Student: A phenylalanine sits in a loop of my target, an AMIN domain-containing protein from Myxococcus, with a second one right next to it and a strand nearby. How does a 65-residue minibinder engage that site?

The target sequence is: MEPSRQGGASSDVTVSSRRKTLTLVGFQPQASASRVFVRTNEPVSYSVSEQGRVVVLELENTRVDSSNNTLPLDTSFFASPVLRVDPSASGRDVRITIQLRQATPFQARQEGNVISLDFQRTGR

The starting binder is: GFFLAFENGRLVIIAHNPSAEERKIILENAEPIEKGIRKQNLSKEEKEEQLKEFRKMVKEIKKQQ

Tutor: Its first strand pairs with the target's strand through backbone hydrogen bonds at V25 and F27, and its first helix reaches the target's P29, A31 and F77. That loop pair is F77 and F78. All the structures and binding effects here are computed by a prediction model, and none is measured in a laboratory.

Student: Take F2Y. The binder's F2, in the first strand, rests on the target's P29 and makes a backbone hydrogen bond to Q28. What is the effect on affinity?

Tutor: Predicted affinity decreases, and the mutant has no reliable pose. Tyrosine adds only a hydroxyl, so this spot may be intolerant of polar groups.

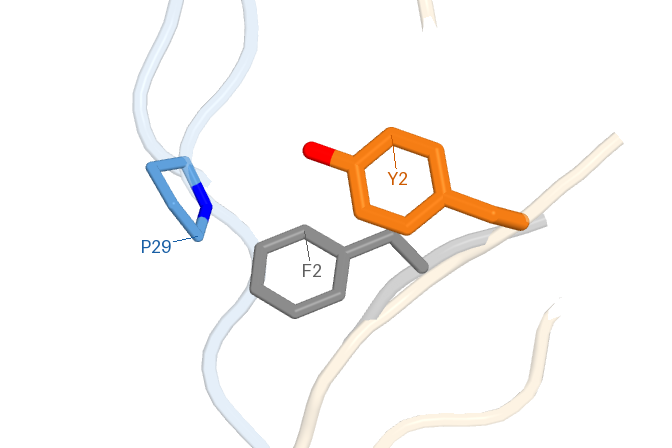
F2Y beside the target's P29, with the old side chain gray, the new one orange and target residues blue. Throughout, dashed lines are the polar contacts of just the one model drawn; the discussion ignores those that don't recur across predictions.

Student: The binder's P32, in the first helix, lies against the target's F77. Where does P32G land relative to the best design so far?

Tutor: On par, by prediction, so it isn't kept. Glycine only grazes F77, which suggests the proline's contact is dispensable.

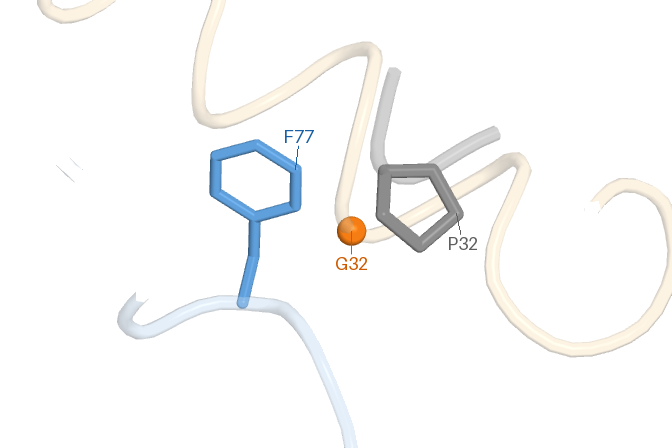
P32G beside the target's F77.

Student: Will the target be bound less tightly if P32E replaces that same proline next to F77?

Tutor: Yes, less tightly in the model, with no dependable placement. A longer, charged side chain probably suits the neighboring aromatic ring poorly.

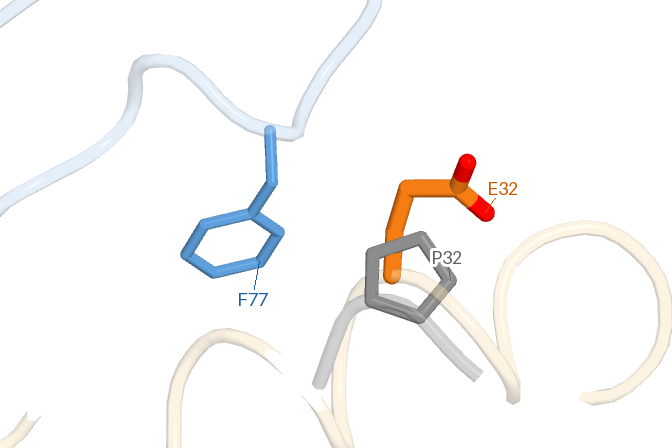
P32E beside the target's F77.

Student: Evaluate N8Y+I25Y. The binder's loop residue N8 has a backbone hydrogen bond to the target's N69, and I25, in the first helix, touches the target's P29.

Tutor: Predicted affinity falls sharply, and the pose becomes uncertain. Either bulky ring might crowd the interface, but I can't separate their effects.

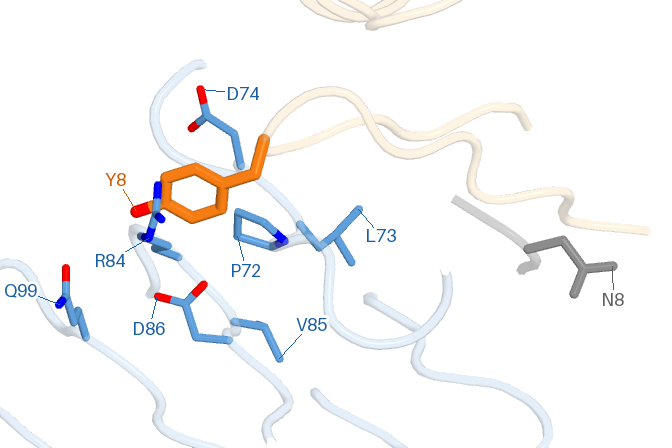
N8Y, with the mutant laid onto the earlier pose, near target residues including P72, L73 and D74.

Student: Where does F2Y+A5V land? On the binder's first strand, F2 meets the target's P29 and Q28, and A5 meets its L24.

Tutor: Far below the best design so far in predicted binding, with no trustworthy pose. F2Y alone costs less, so valine seems to add harm, perhaps because its branched side chain needs more room.

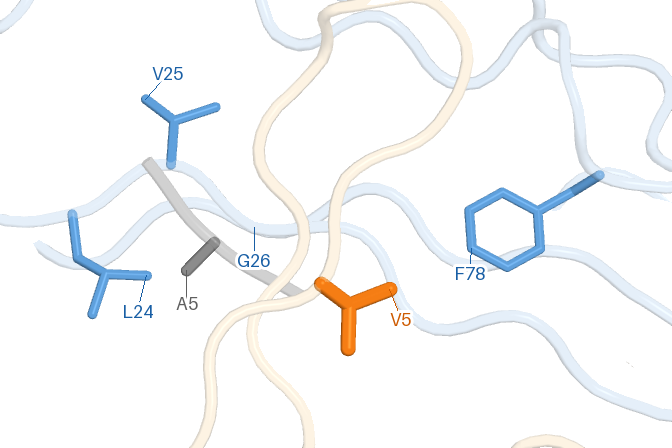
A5V, with the mutant laid onto the earlier pose, near the target's L24, V25, G26 and F78.

Student: N29, in the binder's first helix, just brushes the target's F78. Does N29D loosen binding?

Tutor: Yes, that is the prediction, and the binder can't be placed with confidence. Aspartate is nearly the same size, so the likely trouble is a charge shielded from water beside an aromatic ring.

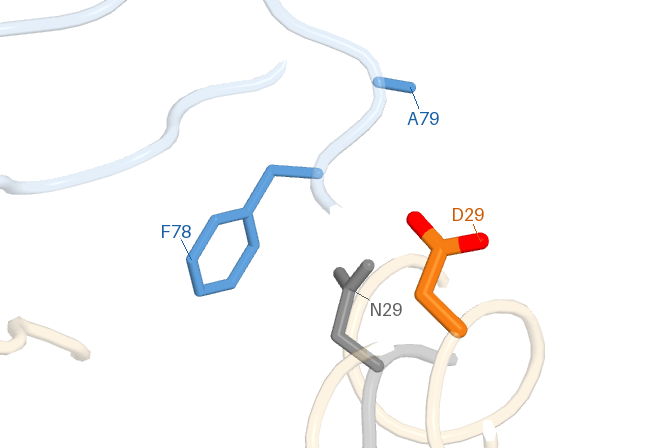
N29D near the target's F78 and A79.

Student: What does F2E do to affinity? That is the binder's strand residue by the target's P29 and Q28 again.

Tutor: Computed affinity drops greatly, leaving no settled pose. Glutamate removes the ring and adds a charge. Together with F2Y, this suggests the position needs a nonpolar side chain.

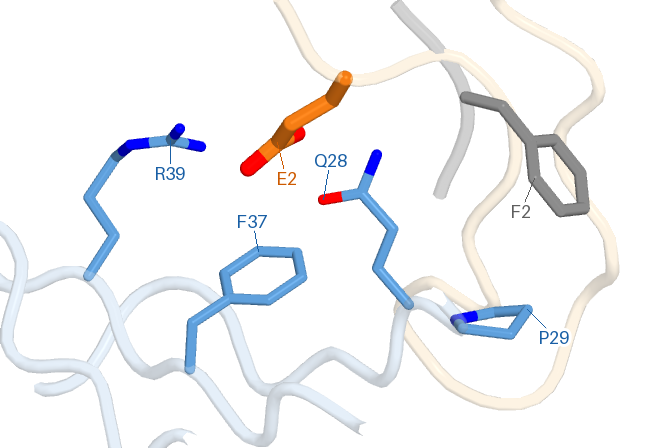
F2E near the target's Q28, P29, F37 and R39.

Student: How does A5W+I33V compare? The binder's A5 sits on the target's L24, while I33, in the first helix, only skims the target's F77.

Tutor: It is predicted far below the best design so far, without a reliable pose. Tryptophan may be too large for alanine's space, though the shortened residue 33 could also contribute.

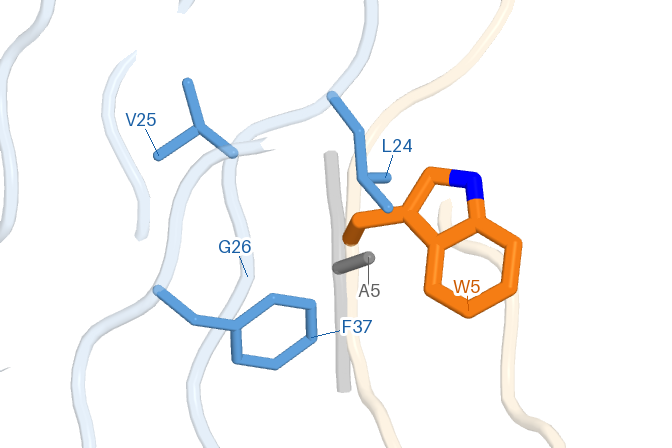
A5W near the target's L24, V25, G26 and F37.

Student: L4, in the binder's first strand, pairs its backbone with the target's F27 and leans on F78. Is the target held less tightly after L4Q?

Tutor: Yes, the modelled binding is weaker and the pose unclear. Glutamine can make the same backbone bonds, so I suspect its polar amide is a poor partner for F78.

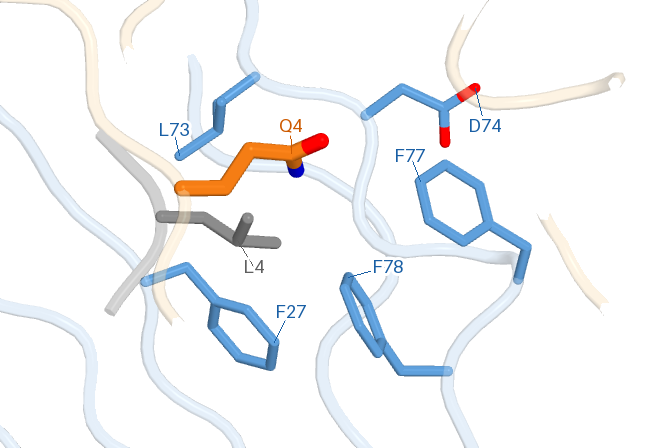
L4Q among the target's F27, L73, D74, F77 and F78.

Student: Evaluate F6M+P32G. The binder's strand residue F6 pairs its backbone with the target's V25 and touches P72 and L73. Its P32 still rests on the target's F77.

Tutor: Predicted affinity increases, and both edits are carried forward. M6 keeps the V25 pairing and L73 contact but trades P72 for L71, while G32 hardly reaches F77. Since P32G alone is neutral, F6M probably supplies the gain. A flexible, nonpolar chain may settle between those leucines better than a rigid ring.

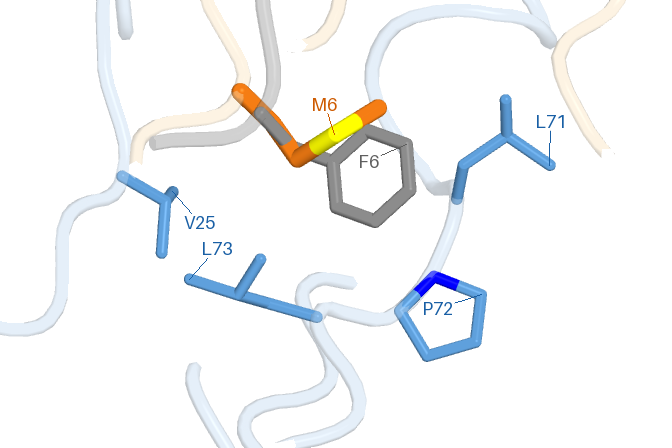
F6M near the target's V25, L71, P72 and L73.

Student: I14, in the binder's second strand, has no lasting contact with the target. Where does I14V land?

Tutor: Far above the best design so far in predicted binding, so it is kept. Valine has no lasting contact either, and the contacts don't explain the gain. Removing a methyl group might adjust the binder's own packing.

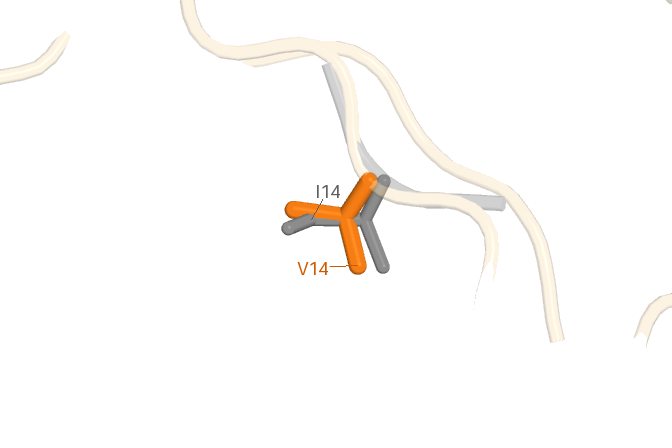
I14V, with no target residue close enough to be drawn.

Student: G36, in the binder's first helix, also lacks a steady contact. Will the target be bound less tightly after G36L?

Tutor: No, more tightly by prediction, and it joins the best design so far. Leucine reaches the target's D74 and F77. It plausibly covers more of the aromatic ring, and leucine also favors a helix more than glycine does.

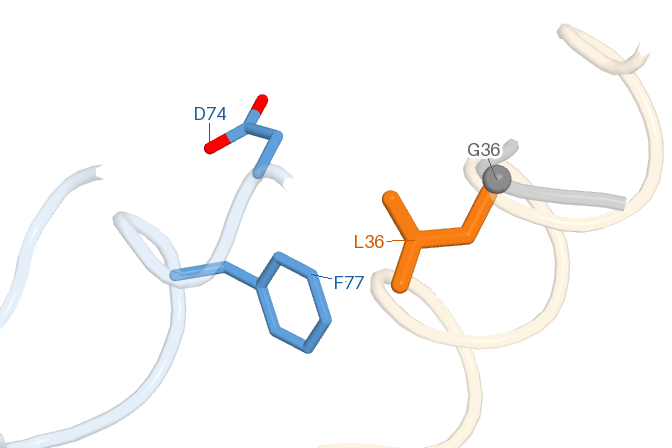
G36L beside the target's D74 and F77.

Student: What is the effect of F2L+I25F? The binder's F2 in the strand and I25 in the helix now both touch the target's P29 and F78.

Tutor: Predicted affinity decreases steeply. L2 keeps P29 but loses F78, and F25 touches both. The binder's N29 and I33 also lose the target's F77, so the helix may have shifted. This mutant alone can't divide the blame.

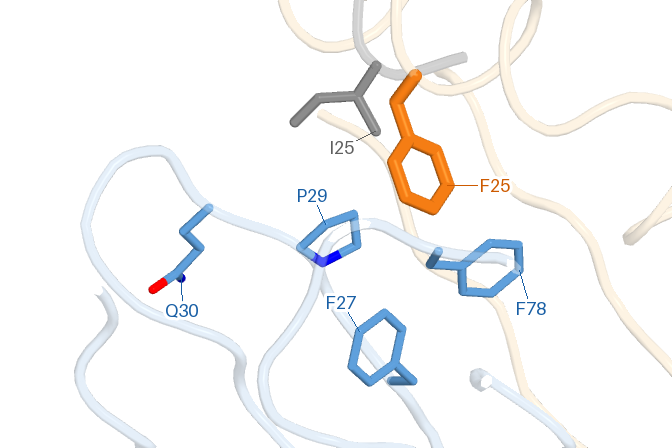
I25F near the target's F27, P29, Q30 and F78.

Student: The binder's G32, in the helix, is barely within reach of the target's F77. Where does G32L land?

Tutor: Far below the best design so far, the model says. Leucine does press against F77, but the binder's E21 loses the target's A31, its N29 loses F78, and its L36 loses D74. The extra bulk probably levers the helix out of place. With proline and glycine tolerated and glutamate disfavored, position 32 seems to need something compact.

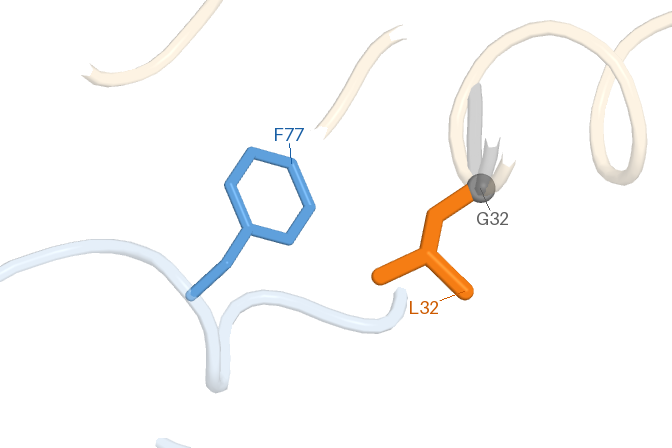
G32L beside the target's F77, with the old binder laid onto the new pose.

Student: Does F3I+L36M weaken binding? The binder's F3, in the first strand, lies on the target's Q28 and F37, and its helix residue L36 on D74 and F77.

Tutor: Yes, weaker binding is expected. I3 keeps both partners, while M36 retains F77 but loses D74. That loss could matter, as could giving up an aromatic ring beside F37, but neither edit is isolated.

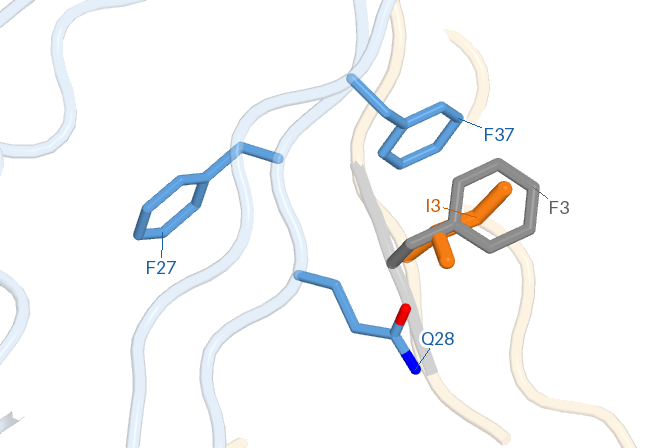
F3I near the target's F27, Q28 and F37.

Student: Evaluate I25F by itself, at the binder's helix position touching the target's P29 and F78.

Tutor: Predicted affinity decreases. F25 keeps both partners and the binder's K35 gains the target's F77, but the binder's N29 and I33 lose F77 again. The larger ring therefore seems enough to disturb the helix. The drop is smaller than with F2L+I25F, suggesting that F2L carries its own cost.

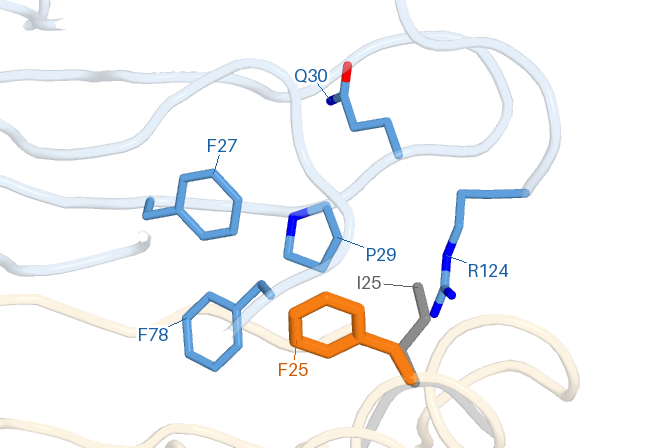
I25F near the target's F27, P29, Q30, F78 and R124.

Student: Which design is best overall?

Tutor: The one carrying F6M+I14V+P32G+G36L. Its predicted binding is far better than the start's, and its interface is modelled with confidence.

Its sequence is: GFFLAMENGRLVIVAHNPSAEERKIILENAEGIEKLIRKQNLSKEEKEEQLKEFRKMVKEIKKQQ

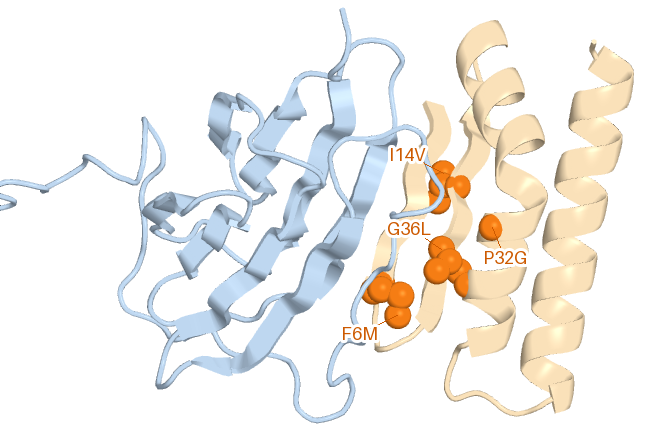
The final complex, with the target pale blue, the binder pale orange and side chains that differ from the start as orange spheres.

Student: So what does this target want from a binder?

Tutor: The predictions favor a strand paired to the target's V25 and F27 through binder positions 6 and 4, with largely nonpolar side chains. They favor phenylalanine at 2 against the target's P29 and F78, leucine at 4 against F78, and flexible methionine at 6 against L71 and L73. Phenylalanine at 3, beside the target's F37, and a small residue at 5, beside its L24, also look preferable, though that evidence comes from paired edits.

In the helix, they favor close coverage of the target's F77 and F78, using isoleucine at 25, neutral asparagine at 29, isoleucine at 33 and leucine at 36, with a compact residue at 32. Away from the interface, valine is favored at 14. They disfavor polar replacements at 2 and 4, negative charge at 29 or 32, and added bulk at 25 or 32, where one new contact can come at the expense of several others.